The target was a pili assembly chaperone N-terminal domain-containing protein from Sphingomonas.

Target sequence: MAGGYGVVLATGIAPLQAQSLSVSPVTFNLAASQQATSLTVRNDGAEETVVQIRPFAWTQQPEDVLAPAGDVVVSPRIVTIPPHSNQVFRVLVRHKATSKELTYRLILDQIPRASEPGAVRMVLRISMPIFVEPVAPANPGVRIRLAHRDGDTVLVLENPGARHETLRNVVLRDTNGAPIAIKNGGSPYLLAGATRELPVQDMLVQPAVDGRYRLTMEGGKGPITVALAR

Starting minibinder sequence: MKPVAEATLLERVENDNIFVELEDIHVSDEEIDEDEVEMEDDWYKITLKKDGTLKVELTEEFEEFKKKMEEKLKERR

Predicted structure:
Amino acid sequence: MAGGYGVVLATGIAPLQAQSLSVSPVTFNLAASQQATSLTVRNDGAEETVVQIRPFAWTQQPEDVLAPAGDVVVSPRIVTIPPHSNQVFRVLVRHKATSKELTYRLILDQIPRASEPGAVRMVLRISMPIFVEPVAPANPGVRIRLAHRDGDTVLVLENPGARHETLRNVVLRDTNGAPIAIKNGGSPYLLAGATRELPVQDMLVQPAVDGRYRLTMEGGKGPITVALAR
Amino acid sequence: MKPVAEATLLERVENDNIFVELEDIHVSDEEIDEDEVEMEDDWYKITLKKDGTLKVELTEEFEEFKKKMEEKLKERR
Repeated sequence: MAGGYGVVLATGIAPLQAQSLSVSPVTFNLAASQQATSLTVRNDGAEETVVQIRPFAWTQQPEDVLAPAGDVVVSPRIVTIPPHSNQVFRVLVRHKATSKELTYRLILDQIPRASEPGAVRMVLRISMPIFVEPVAPANPGVRIRLAHRDGDTVLVLENPGARHETLRNVVLRDTNGAPIAIKNGGSPYLLAGATRELPVQDMLVQPAVDGRYRLTMEGGKGPITVALAR
Repeated sequence: MKPVAEATLLERVENDNIFVELEDIHVSDEEIDEDEVEMEDDWYKITLKKDGTLKVELTEEFEEFKKKMEEKLKERR
């Protein structure tokens, strides 16, 4: 059986030969009764890769804070994935949410192999949220107000609900419908029970007719009236 | 216009490795016509599917950069 083997272009193009990684899913939404889930990582590259997955408890104070998660188990924690192969990681959340959503992040790291002198490679890190549904009423909505902080104006967003809210496409408008710029350089999430402040840029000192502004956010929530404090 | 796909990217280079960090990866939950969305940068292409699968692969530009850099490192011997 020595032999002649034809070279067949069987699977079409291999446009990138070095590194390619697939991860599924990249967001985890667990039902209140669900404690287990899984993550599949596929190495579509030509070389083996080492993948480590670490769980973190996730809070906002008001910035995102990650702490080691003693109540989340990931198995395996680290593994070598051969070329063109996949690996399933099992994830167990030992605590159930009760009155408030539990929130975690899984961080996937590619671990670089001991370098050959002169080798160059990309090393990937992916942060993926886990949301554990609480047994709680629907969120009452984000409380929003404008406030003064040291001569600046900030939009204050408070989430009194039991579930996170998403702060995407946040638009503040005056009574004429003109947009007012808001800086949101942080996480798109507002976790249950958290409060965040977003700087408002170039806001005129003169109030709208009755000091009211309109705010909209992704998710189809209707306009929210926002009053300027003081 | 809602964005179809978003990701936060951070890059740094250390010890001949290029570290790429991805977080807050999001595809709009609202209707899109395609089964997947691609986002391409100089060195990597990110594909995000409706089923929540993320794929990251290197571009031709990265392969060219890699070859040049590796040649320079060999010449230092």

All structures and binding effects were predictions from computer-modelled interfaces, not measurements.

With the starting binder as the reference, p.Glu21Gly and p.Gly52Trp left predicted binding unchanged. In binder strand 2, Gly21 gave up the contact with target Arg125. In strand 5, Trp52 kept its backbone hydrogen bond to target Val26 and added contacts with Pro25 and Thr27. Loss and gain may have cancelled; neither substitution was retained.

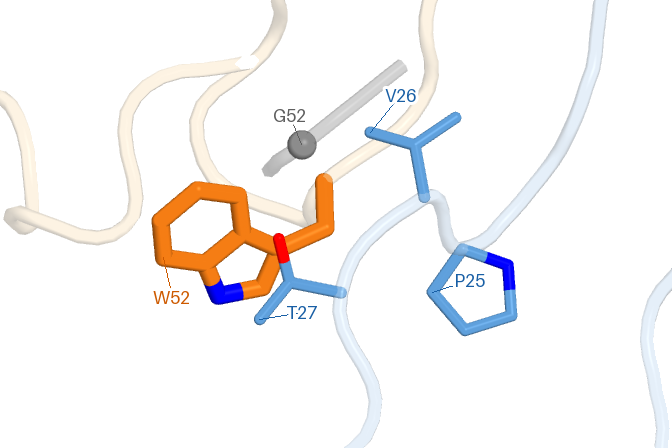
p.Gly52Trp beside target Pro25, Val26 and Thr27, with the old side chain gray, the new one orange and target residues blue. Here and below, any dashes link polar atoms that lie close in one sampled model; the text goes by what most predictions agree on, which may be fewer bonds.

The p.Leu22Ala, p.Glu70Arg mutant was a poorer predicted binder than the reference. Ala22 preserved the backbone bonds of strand 2 but no longer reached target Leu124. In the binder helix, Arg70 lost the glutamate's contacts with target Ala119 and Val120, including a hydrogen bond. Either loss could have been responsible.

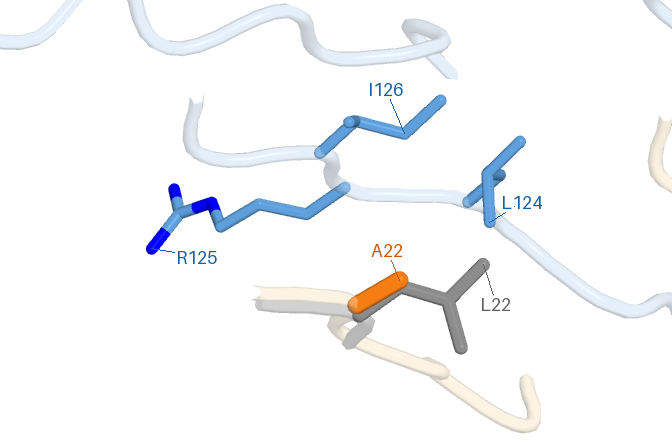
p.Leu22Ala with target Leu124, Arg125 and Ile126.

Predicted affinity fell with p.Thr59Tyr and p.Lys66Glu. Tyr59, in a loop, only grazed the target. Glu66 lost the lysine's hydrogen bond to the target Val120 backbone, and the binder repositioned, with helix residues Glu70 and Leu73 also losing contacts. A weakened helix anchor was a plausible cause.

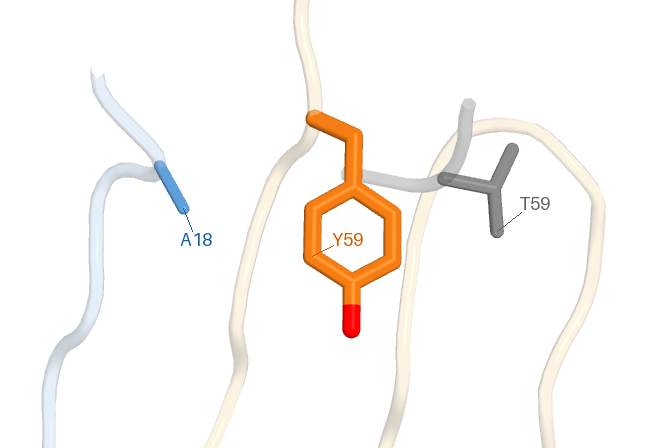
p.Thr59Tyr near target Ala18, with the old binder overlaid on the new pose.

Together, p.Phe19Leu, p.Leu54Phe and p.Leu58Trp were computed to be unfavorable. Leu19 still met target Val123, Phe54 still met Val26 and Ile126, and Trp58 added Ala18 to its partners. These contacts did not explain the decline, although binder Arg12 now approached target Arg125, a potentially repulsive pairing.

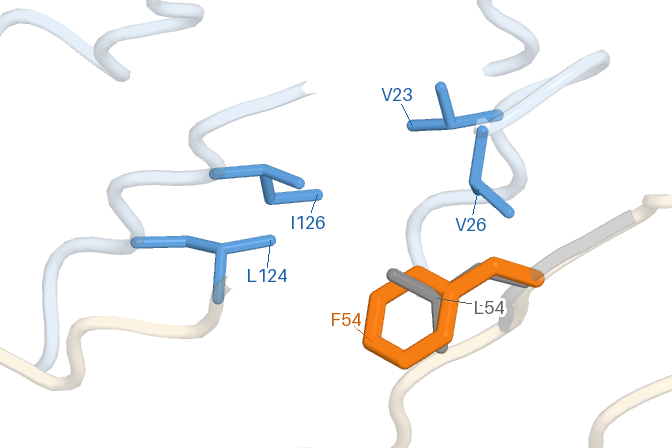
p.Leu54Phe among target Val23, Val26, Leu124 and Ile126.

Predicted affinity held steady with p.Lys55Asn and p.Met69Val. Asn55, in strand 5, formed hydrogen bonds to target Ser20, Ser22 and the Leu21 backbone, and helix residue Val69 rested more firmly against target Val120. The added bonds may merely have replaced bonds to water. The reference was kept.

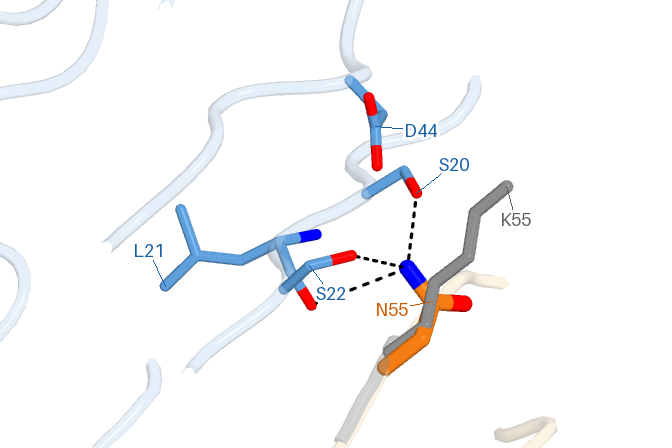
p.Lys55Asn with target Ser20, Leu21, Ser22 and Asp44.

Combining p.Asp16Glu, p.Leu54Pro and p.Leu58Gln sharply reduced predicted binding. The complex could not be modelled reliably. In the reference, both leucines made backbone bonds and nonpolar contacts with the target. Proline lacks the amide hydrogen used in strand pairing, and glutamine would put a polar group beside target Met122, so either could have disrupted strand 5.

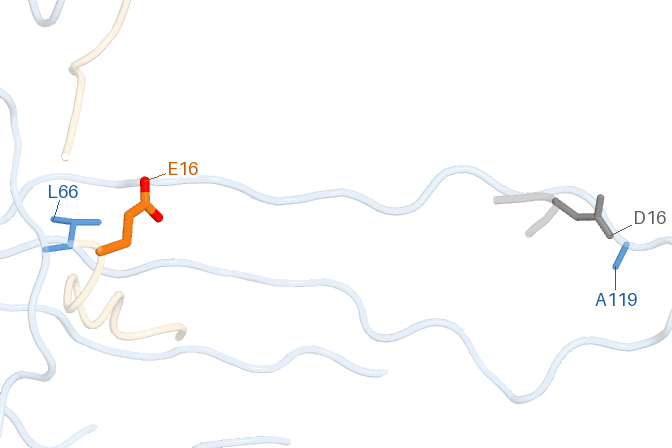
p.Asp16Glu overlaid on the earlier design's pose, with target Leu66 and Ala119.

The p.Leu54Ile, p.Glu57Arg mutant matched the reference in predicted affinity and was not carried forward. Ile54 kept the backbone bond to target Val23 and exchanged side-chain contact with Ile126 for Val23, while Arg57 reached target Gln17 as well as Ser20. Position 54 apparently tolerated another aliphatic residue of equal size.

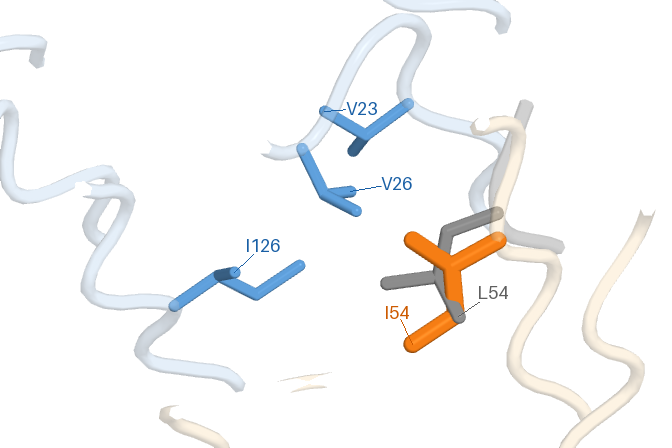
p.Leu54Ile with target Val23, Val26 and Ile126.

Introducing p.Leu22Ile and p.Glu57Gln left predicted binding unchanged. Unlike the earlier alanine, Ile22 preserved the contact with target Leu124, consistent with a need for nonpolar bulk there. Gln57 only brushed target Gln19 and Ser20, suggesting that charge at this position mattered little. The reference stood.

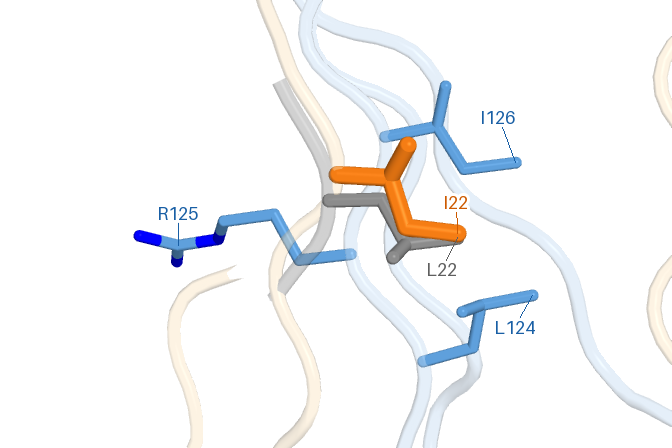
p.Leu22Ile with target Leu124, Arg125 and Ile126.

The pair p.Asp16Gly and p.Asp24Glu was computed to be neutral and was set aside. Gly16, in a loop, lost the backbone bond to target Arg121. Glu24, in strand 2, maintained the salt bridge to target Arg105 but left Pro188. Neither lost contact appeared essential.

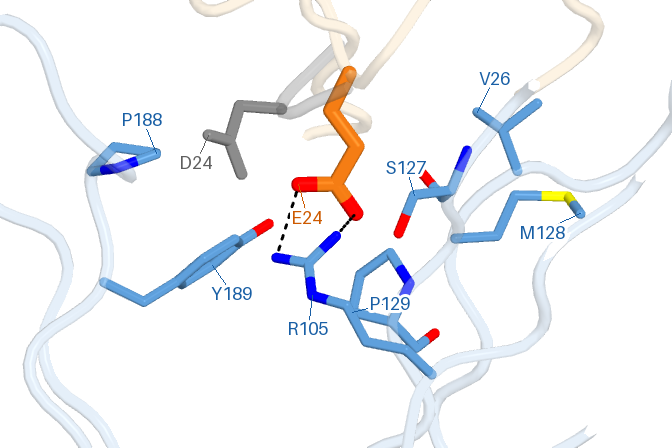
p.Asp24Glu with target residues including Arg105 and Pro188.

Predicted affinity neither rose nor fell with p.Glu57Tyr and p.Glu63Tyr. The binder settled differently, but both tyrosines, in strand 5 and the helix respectively, merely skimmed the target around Gln17 and Gln19. Aromatic rings probably found little to bury on this polar edge, and the reference was unaltered.

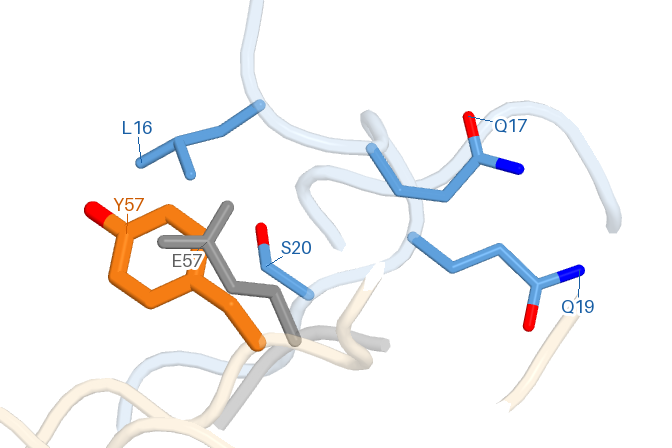
p.Glu57Tyr near target Leu16, Gln17, Gln19 and Ser20.

With p.Glu21Asp and p.His26Ile, predicted affinity increased, and this mutant became the reference. Both positions lay in strand 2. Asp21 lost contact with target Arg125, while Ile26 traded the histidine's interactions with target Arg168 and Glu218 for contact with Pro188. Binder Phe62, Phe65 and Lys66 also gained contacts with target Met122 or Val120. Better nonpolar burial may have outweighed the lost polar interactions, though neither substitution was tested alone.

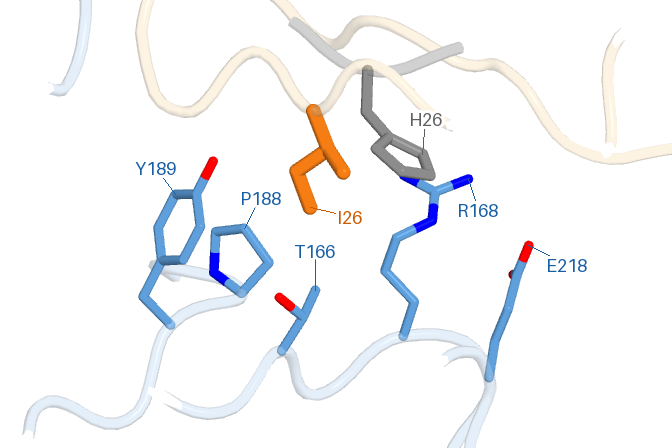
p.His26Ile with target Thr166, Arg168, Pro188, Tyr189 and Glu218.

Adding p.Glu30Pro and p.Phe62Trp greatly improved predicted binding, and both entered the reference. Pro30, in a previously unengaged loop position, lightly touched target Thr27 and Tyr189. In the helix, Trp62 spanned target Val120, Arg121 and Met122, whereas phenylalanine had contacted only Met122. The larger ring plausibly covered this patch better, and proline may have stiffened the loop. Binder Asp24 also gained a backbone bond to target Arg125, suggesting that strand 2 had slid along its partner.

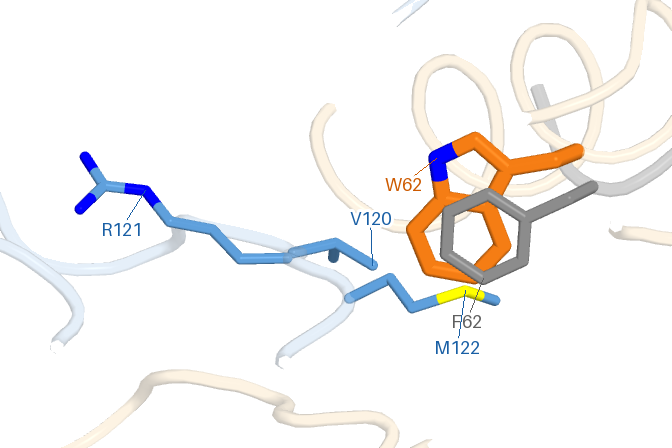
p.Phe62Trp against target Val120, Arg121 and Met122.

The p.Asn17Asp, p.Phe19Ile mutant was a much poorer predicted binder than this reference. In strand 2, Asp17 formed a salt bridge with target Arg121 but lost the asparagine's hydrogen bonds to Gly118 and Ala119. Ile19 retained only target Val123, where phenylalanine had also covered Pro112 and Arg121. The binder moved, and its Ile18 left target Ala119 and Val120, suggesting that this end of the strand had lost its anchorage.

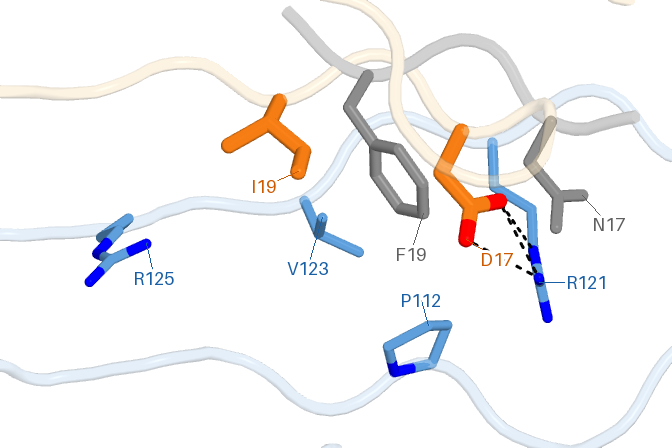
p.Asn17Asp and p.Phe19Ile with target Pro112, Arg121, Val123 and Arg125, the old binder overlaid on the new pose.

Predicted affinity rose with p.Ala5Trp, p.Asn17Asp and p.Asp24Ile, and all three joined the reference. Trp5, in strand 1, made no persistent target contact. With Phe19 present, Asp17 formed the salt bridge to target Arg121 while keeping the bonds to Gly118 and Ala119, which implicated p.Phe19Ile in the preceding decline. Ile24 nestled against target Leu124 and Ile126 and added a backbone bond to Ser127. That hydrophobic surface likely suited isoleucine better than a carboxylate, but the individual contributions were not separated.

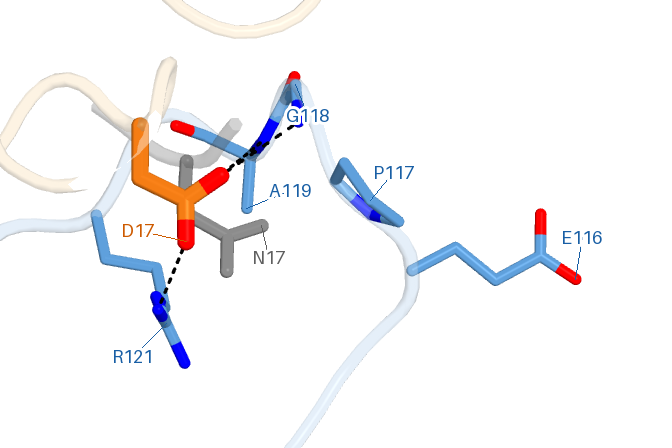
p.Asn17Asp with target Glu116, Pro117, Gly118, Ala119 and Arg121.

Predicted affinity decreased steeply with p.Ile18His, p.Glu23Lys and p.Leu48Val. The binder was displaced: His18 bonded to target Thr27 instead of Ala119 and Arg121, and binder Asp17 left the target loop. Lys23 made a backbone bond to target Arg125 but lost the glutamate's side-chain contact, while Val48, in strand 4, lost a marginal contact with target Val26. Removing nonpolar cover from target Val120 or placing a positive charge near Arg125 could each have unseated strand 2.

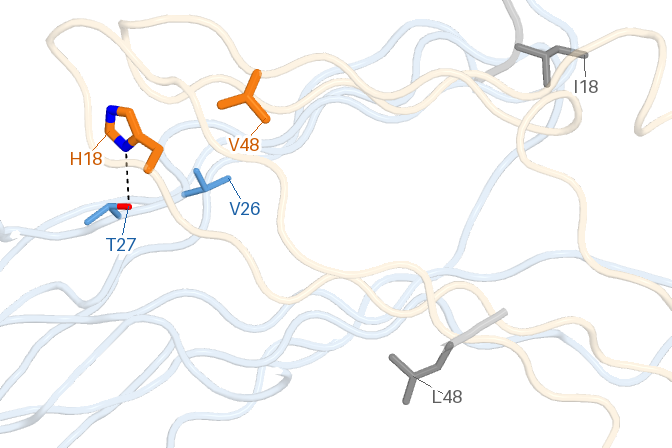
p.Ile18His and p.Leu48Val with target Val26 and Thr27, the old binder overlaid on the new pose.

The best design carried p.Ala5Trp, p.Asn17Asp, p.Glu21Asp, p.Asp24Ile, p.His26Ile, p.Glu30Pro and p.Phe62Trp. It was a far better predicted binder than the starting design, with a confidently modelled interface.

Final sequence: MKPVWEATLLERVENDDIFVDLEIIIVSDPEIDEDEVEMEDDWYKITLKKDGTLKVELTEEWEEFKKKMEEKLKERR

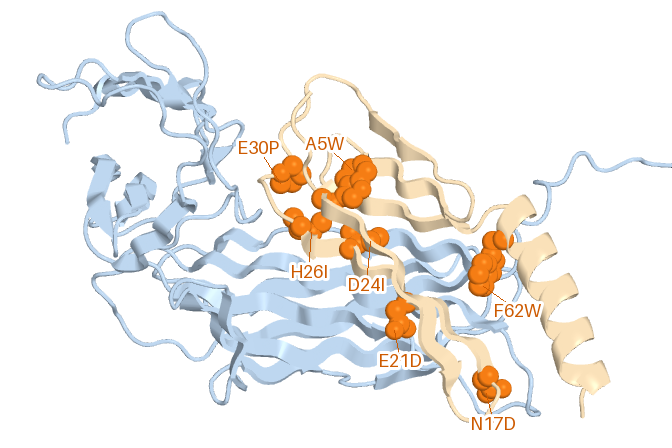
The final complex, with the target pale blue, the binder pale orange and side chains differing from the start as orange spheres.

Overall, the predictions favored a binder that paired backbones with two target segments, strand 2 with Ala119 to Ser127 and strand 5 with Gln19 to Val26, and covered the nonpolar side chains along them. Aliphatic residues suited binder positions 18, 20, 22, 24, 26, 54, 56 and 58, facing target residues such as Val120, Met122, Leu124, Ile126 and Val26. Large aromatics were favored at 19, over target Pro112, Arg121 and Val123, and at 62, over Val120 to Met122. Acidic residues at 17 and 23 complemented target Arg121 and Arg125, and binder Lys66 and Glu70 tied the helix to the target Val120 backbone.

Because substitutions came in groups, individual preferences remained inferences. The predictions disfavored combinations that shrank binder residue 19 or 22, put proline or bulky rings at 54 or 58, made 18 or 58 polar, or reversed the charge at 23, 66 or 70. Mutants altered at the peripheral positions 52, 55, 57 and 63 brought no predicted gain.